# Fitting a minibinder to a Chloroflexota peroxiredoxin

A site that mixes greasy side chains, charged groups and exposed backbone poses a chemical problem: a binder has to cover the nonpolar surface while compensating any polar group it pulls away from water. Here that site lies mostly on the loops of a thioredoxin-dependent peroxiredoxin from Chloroflexota, and its partner is a helical minibinder of 94 residues.

Target sequence: MPVVKLGKEAPDFSVKTNTGQEVRLADFRGKKNVVLVLYPGDQTADCSRMLCAFRDEFPRFTDTDTVVFGVNPANADSHQRFVDRLGLPFELIVDEGREVARNYDALMLMGYVVKRTVIAINKEGKVVFYERGYPSNDSILAALKGN

Starting binder: DINDPNLSPKQRARYKRMFPDLFKLGRKEMAKYFARRKAAGNDPAGAERAYQRFVKDSKAGLTAFAKKHNITLDEADLDDIAAFFFDQGIAARQ

Predicted starting complex, target first:
Amino acid sequence: MPVVKLGKEAPDFSVKTNTGQEVRLADFRGKKNVVLVLYPGDQTADCSRMLCAFRDEFPRFTDTDTVVFGVNPANADSHQRFVDRLGLPFELIVDEGREVARNYDALMLMGYVVKRTVIAINKEGKVVFYERGYPSNDSILAALKGN
Amino acid sequence: DINDPNLSPKQRARYKRMFPDLFKLGRKEMAKYFARRKAAGNDPAGAERAYQRFVKDSKAGLTAFAKKHNITLDEADLDDIAAFFFDQGIAARQ
């Protein structure tokens, strides 16, 4: 399986969010940058802080034609509670089969655990940012601007 | 690498044998967390201390788990597995 690489075509996906919205990566091509925030679970303080950082600076993403999605295999109800609790202005992808996490090289322990990973995909559908952990929003936005 | 999707059937069988140990560790650390969290009541600082203790203990247990099963887990791996334990433990309670 190929490793997701900077400058290369991002793996496509077609998924649903916590609200039932259908999201297909290909639909953003030529229109929006896409930021995927992969995280291990809806219940931890660490994941809350990660997603709140995107919430607190959300206009910086919308002002640059960028959509943000959290990605985790929890079901729509769990995601909806998480969105409501944190006041998130963006939706969470229900990655039930872990297909998005798998195709973006963000799984470990034979596919049971999602690695905390931020990926940015530009309007050409290319991966321009891929970092594990807690990257700053400045670094994500800089990568989108220069690509 | 234990995350390699191209693992042979023998490698997959090895990893499946280690998962009972992994899930037992997660359940143990969550049980301890729930006890500490209950003792903290409505104290936000106490709740945070209970969570941070869970993270610390889980990472120590995972280091021992990695040694037992001859696998390598870096600091980011330990963080993400601990978060997975917490999420699964909270979900199981509900």

All structures and effects on binding here are computed predictions, not measurements. Each round edits the incumbent, the best design so far, and its edits carry forward only if the variant takes over.

## Helix 3 and the N-terminal region

Binder A76, in helix 3, rests against target R132. Would A76→E be a step backward?

No, the prediction is more like standing still, and the starting design remains the incumbent. E76 also lies against target R132 but forms no salt bridge, which may be why the complementary charge adds nothing.

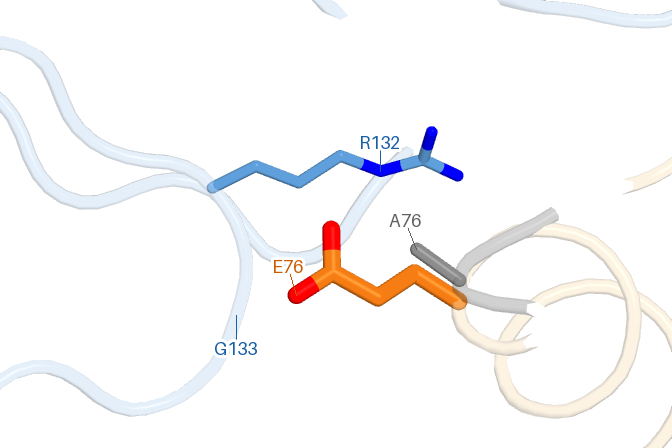
Binder edit A76→E beside target R132 and G133, with the old side chain gray, the new one orange and target residues blue. These views use one predicted model apiece and draw its polar contacts as dashes; the text goes by what most predictions agree on, which may be fewer bonds.

Binder D1 has no steady partner, while D87 in helix 3 touches target G41 and Q43 and hydrogen-bonds to the backbone of D42 and Q43. Does binding rise after D1→L + D87→A?

Yes, predicted binding rises, and this variant becomes the incumbent. L1 only grazes target R102, M110, G111 and Y112, and A87 keeps just the G41 contact. Perhaps desolvating D87 costs more than its hydrogen bonds repay, but neither edit can be credited alone.

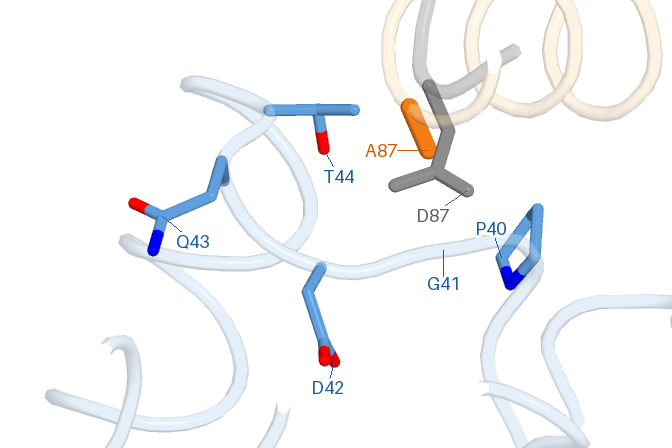
Binder edit D87→A with the target loop from P40 to T44.

In helix 1, binder M18 touches target M110, and binder F19 touches target M110 and Y112. Is M18→Q + F19→M something you would regret ordering?

Not really; expected binding is about unchanged, and the incumbent stays. Both new side chains keep the same partners, suggesting some tolerance at these positions.

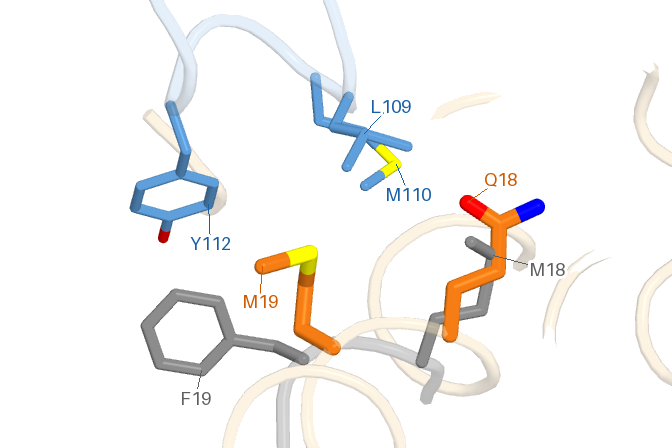
Binder edits M18→Q + F19→M near target L109, M110 and Y112.

Binder L1 skims the target around M110, and F86 in helix 3 lies against target Q43 and T44. Should L1→I + F86→R be considered a downgrade?

Yes, it is a predicted downgrade and is dropped. I1 settles against target M110 and G111, while R86 keeps T44 but loses Q43. A positive charge may suit this arginine-rich site poorly, though either edit could be responsible.

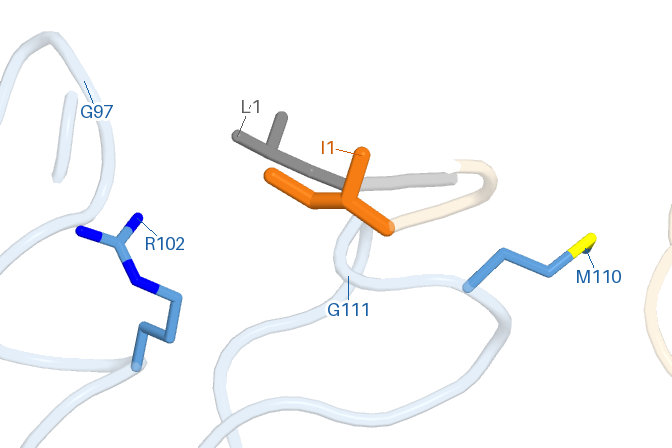
Binder edit L1→I with target G97, R102, M110 and G111.

## The arginine patch and neighbouring loops

Binder Y51 in helix 2 touches target A45. Binder D80 in helix 3 sits against target P40, K115 and R116, hydrogen-bonds to the R116 backbone and forms salt bridges with R116 and R132. Would swapping the incumbent for Y51→F + D80→S improve the design?

No, the computed result is a large setback, and the incumbent stays. F51 still touches target A45. S80 retains target P40 and the backbone hydrogen bond but loses the salt bridges. A short, neutral serine cannot balance the arginines, which is the likeliest explanation, although the edits are not separated.

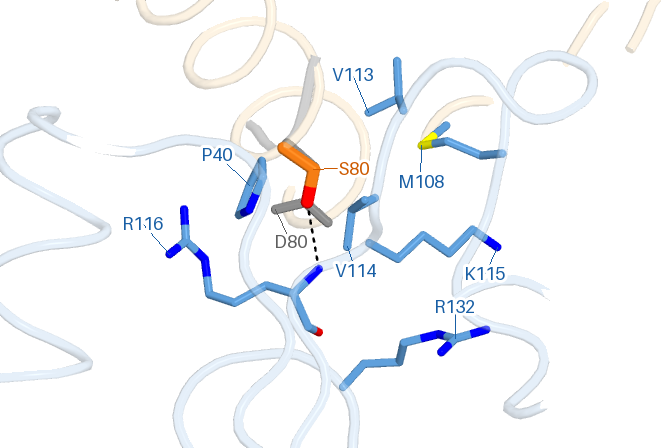
Binder edit D80→S facing target P40, K115, R116 and R132.

Further along helix 3, binder I90 leans on target Q43. Is the I90→L variant a stronger or weaker binder?

Neither; it is modelled about on par with the incumbent and is not kept. L90 only brushes target Q43, so this contact probably contributes little.

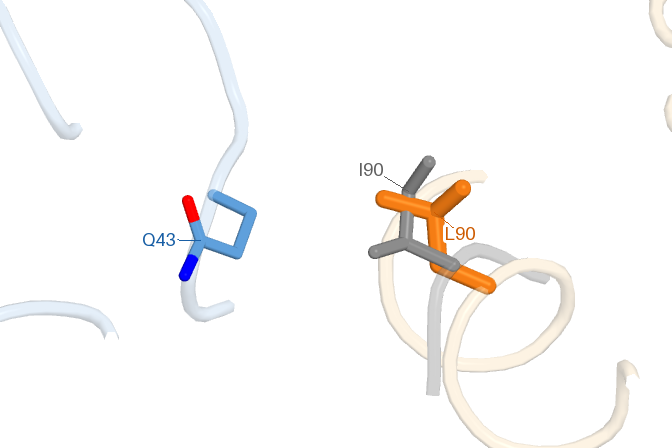
Binder edit I90→L next to target Q43.

## Around the hydrophobic loop

Binder I81, in helix 3, nestles against target M108, L109 and V113. Would I81→T be a step backward?

No, it is a predicted step forward, and T81 joins the incumbent. Threonine keeps only the contact with target L109. The gain belongs to this single edit, but the reduced contacts do not explain it. Possibly a smaller, more polar side chain lets the helix sit more comfortably against the loop.

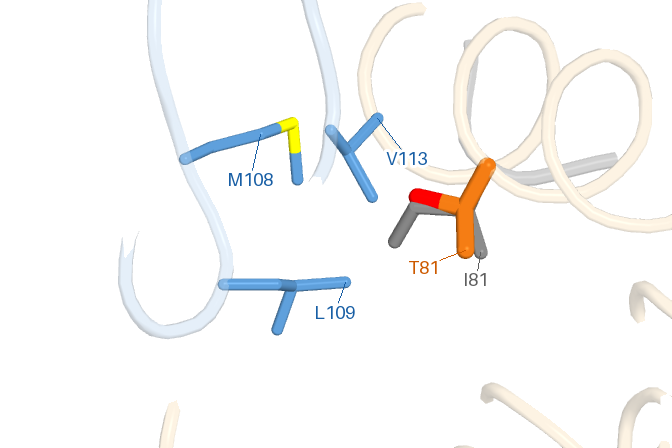
Binder edit I81→T with target M108, L109 and V113.

Binder L1 now touches target G111 and Y112 and shares a backbone hydrogen bond with M110. Binder F19 lies against target M110 and Y112. Does binding rise after L1→D + F19→S?

Yes, computed binding rises, and both edits enter the incumbent. The restored D1 forms a salt bridge with target R102, and S19 hydrogen-bonds to target Y112. Binder I2 takes over the backbone bond to target M110 and also touches Y112. These polar pairings plausibly position the N-terminus and helix 1 together, though each edit's share is unknown.

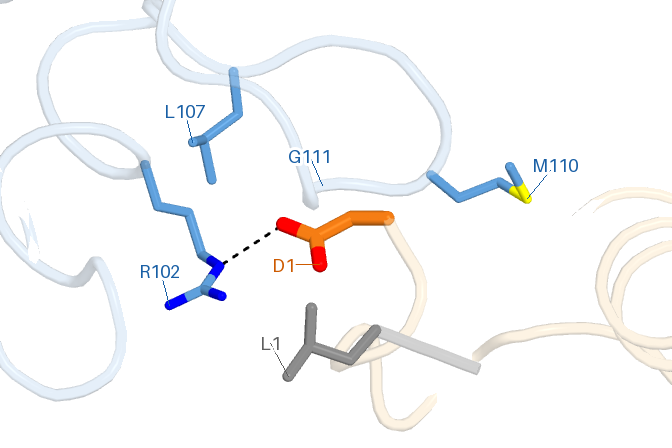
Binder edit L1→D near target R102, L107, M110 and G111, with the old binder laid onto the new pose.

## The later turns of helix 3

Binder F86 now rests on target T44 alone. Is F86→Y something you would regret ordering?

Not really; predicted binding holds level, and the incumbent keeps F86. Y86 reaches target Q43 as well as T44. The ring apparently does much the same job with or without a hydroxyl.

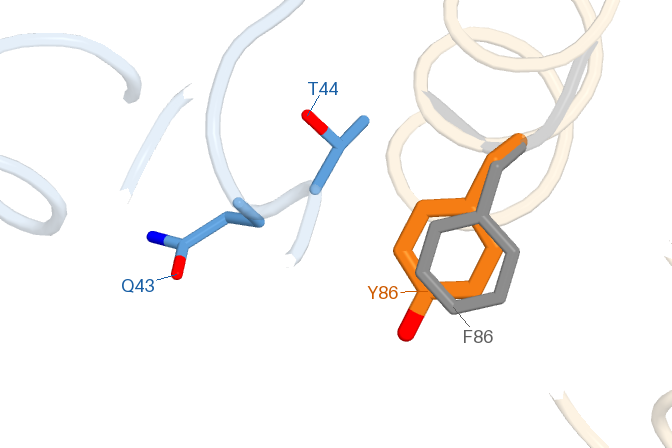
Binder edit F86→Y beside target Q43 and T44.

Binder A76 touches target R132 and hydrogen-bonds to it through its own backbone, while binder F84 covers target Y112 and V113. Should A76→D + F84→I count as a downgrade?

Yes, a large one by prediction, and neither edit is kept. D76 preserves its contacts, and I84 touches target P40 along with Y112 and V113. However, binder I2 and S19 lose their hydrogen bonds to the target, even as D1 gains one. Replacing a flat ring with a branched side chain may disturb the fit around target Y112, though D76 could also contribute.

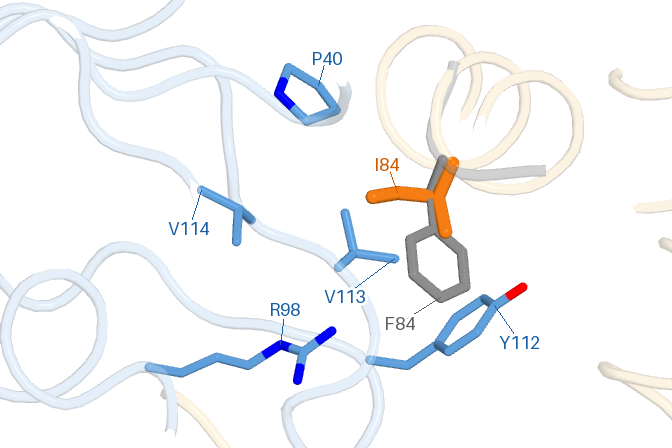
Binder edit F84→I among target P40, R98, Y112, V113 and V114.

## Helices 2 and 1

Binder Y51 lies against target A45. Would swapping the incumbent for the Y51→H variant improve the design?

No, it is modelled as a lateral change, so Y51 stays. H51 hardly reaches target A45, suggesting that this contact matters little. That also fits D80→S being the costly part of the earlier pair.

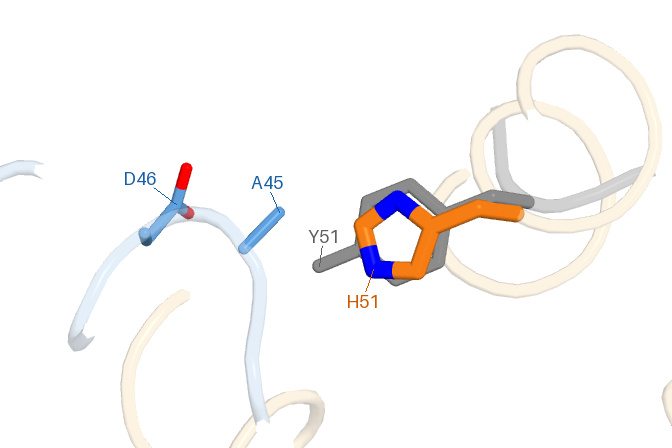
Binder edit Y51→H near target A45 and D46.

In helix 1, binder Y15 touches target M110, while binder D21 has no lasting target contact. Is Y15→L + D21→A a stronger or weaker binder than the incumbent?

Weaker, according to the prediction, and it is set aside. L15 still meets target M110 and A21 has no steady partner, but binder I2 loses touch with target Y112. An aromatic ring may suit the methionine better than leucine does, or the lost charge may matter indirectly; the contacts do not settle it.

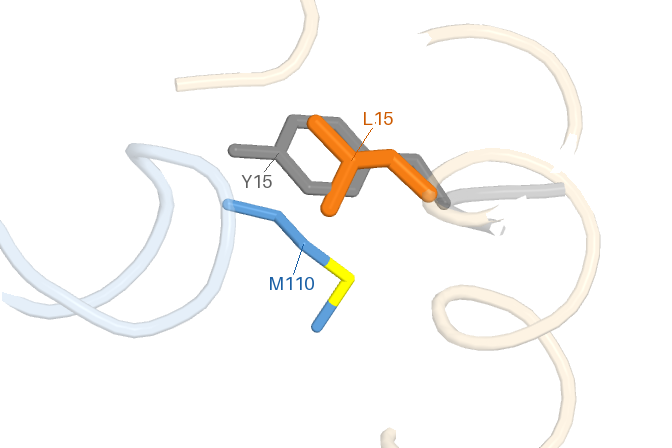
Binder edit Y15→L beside target M110.

Binder Q11, also in helix 1, makes no consistent contact with the target. Would Q11→E be a step backward?

No, expected binding stands about still, and the incumbent is unchanged. E11 finds no partner either, so its charge is probably too distant to matter.

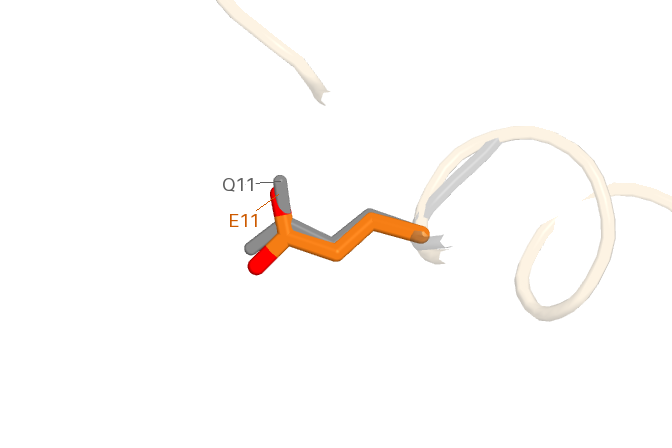
Binder edit Q11→E, with no target residue close enough to be drawn.

## The target-facing side of helix 3

Binder Y51 touches target A45, and binder A87 touches target G41. Does binding rise after Y51→H + A87→S?

No, it stays flat in the prediction, and neither edit carries forward. H51 again just skims target A45, while S87 keeps target G41 and adds a hydrogen bond to the D42 backbone. That bond may only repay the cost of taking the hydroxyl out of water.

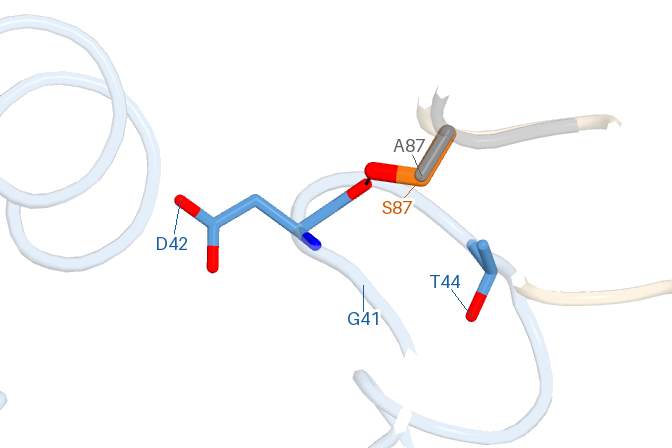
Binder edit A87→S with target G41, D42 and T44.

Binder M18 rests on target M110, and binder D80 pairs with target R116 and R132 beside P40 and K115. Is M18→W + D80→Y something you would regret ordering?

Probably; predicted binding gets worse, and the incumbent stays. W18 adds contact with target L109, and Y80 with target M108. Yet position 80 loses its salt bridges and hydrogen bond, and binder D77 loses its salt bridge to target R132. Extra bulk seems a poor substitute for charge pairing, although this round does not isolate either edit.

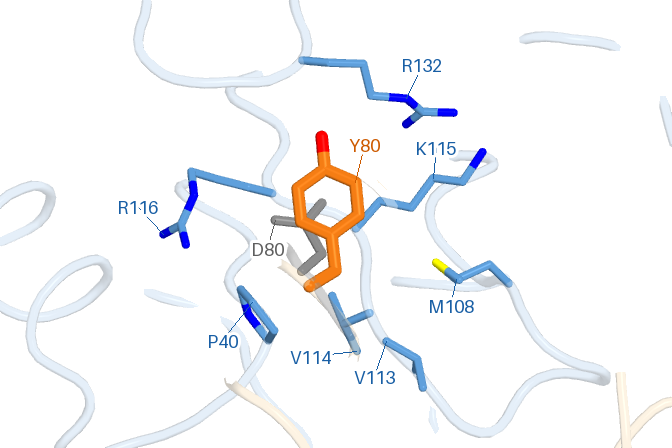
Binder edit D80→Y facing target P40, M108, K115, R116 and R132.

Binder D74, in a loop, grazes target R132, and binder F84 lies on target Y112 and V113. Should D74→H + F84→N be considered a downgrade?

Yes, it is a computed downgrade and is not adopted. H74 has no steady contact. N84 keeps target V113 but trades packing against Y112 for a hydrogen bond to its backbone. Binder D1 also loses its salt bridge, and S19 its hydrogen bond. As with F84→I, removing the ring may unsettle the neighbouring contacts, though D74→H could share the blame.

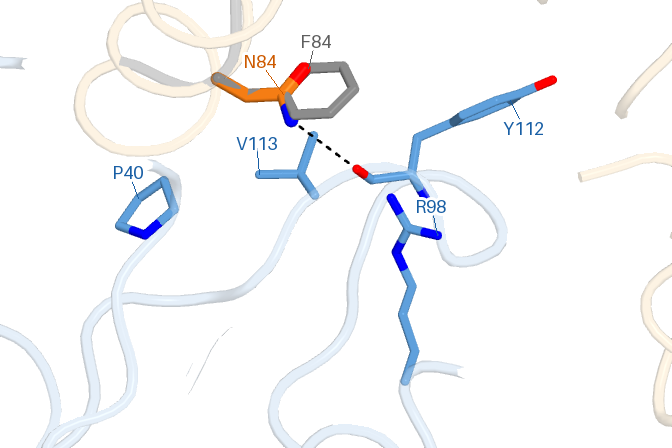
Binder edit F84→N among target P40, R98, Y112 and V113.

## The whole interface

The best design overall differs from the start by F19→S + I81→T + D87→A, with position 1 back at aspartate. It is predicted to bind far better than the start, and its interface is modelled with confidence.

Its sequence: DINDPNLSPKQRARYKRMSPDLFKLGRKEMAKYFARRKAAGNDPAGAERAYQRFVKDSKAGLTAFAKKHNITLDEADLDDTAAFFFAQGIAARQ

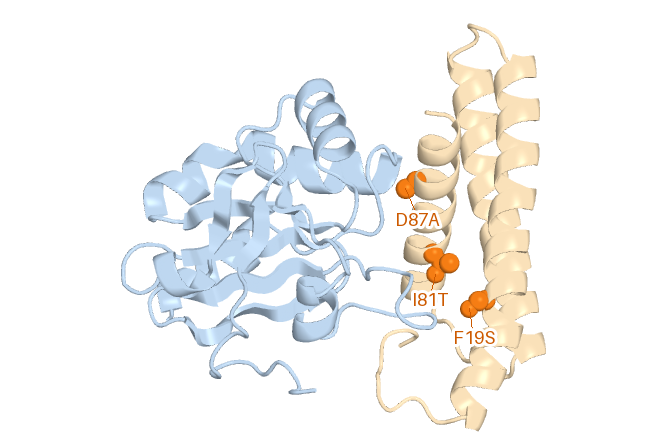
The whole final complex, with the target pale blue, the binder pale orange and side chains that differ from the start as orange spheres.

The predictions favor an interface carried by helix 3, with acidic binder D80 facing target R116 and R132, binder D77 also pairing with R132, and aromatic binder F84 against target Y112 and V113. Every variant replacing D80 or F84 fares worse, although each carries a second edit.

Around that core, they favor small side chains on the binder: threonine at 81, alanine or serine at 87, and serine at 19 together with aspartate at 1, which pair with target Y112 and R102 respectively. Aromatic rings look the safer choice at binder positions 15 and 86, while 11, 51 and 90 tolerate the single edits tried. The changes to avoid are removing the charge at 80, removing the ring at 84 and, less certainly, placing arginine at 86.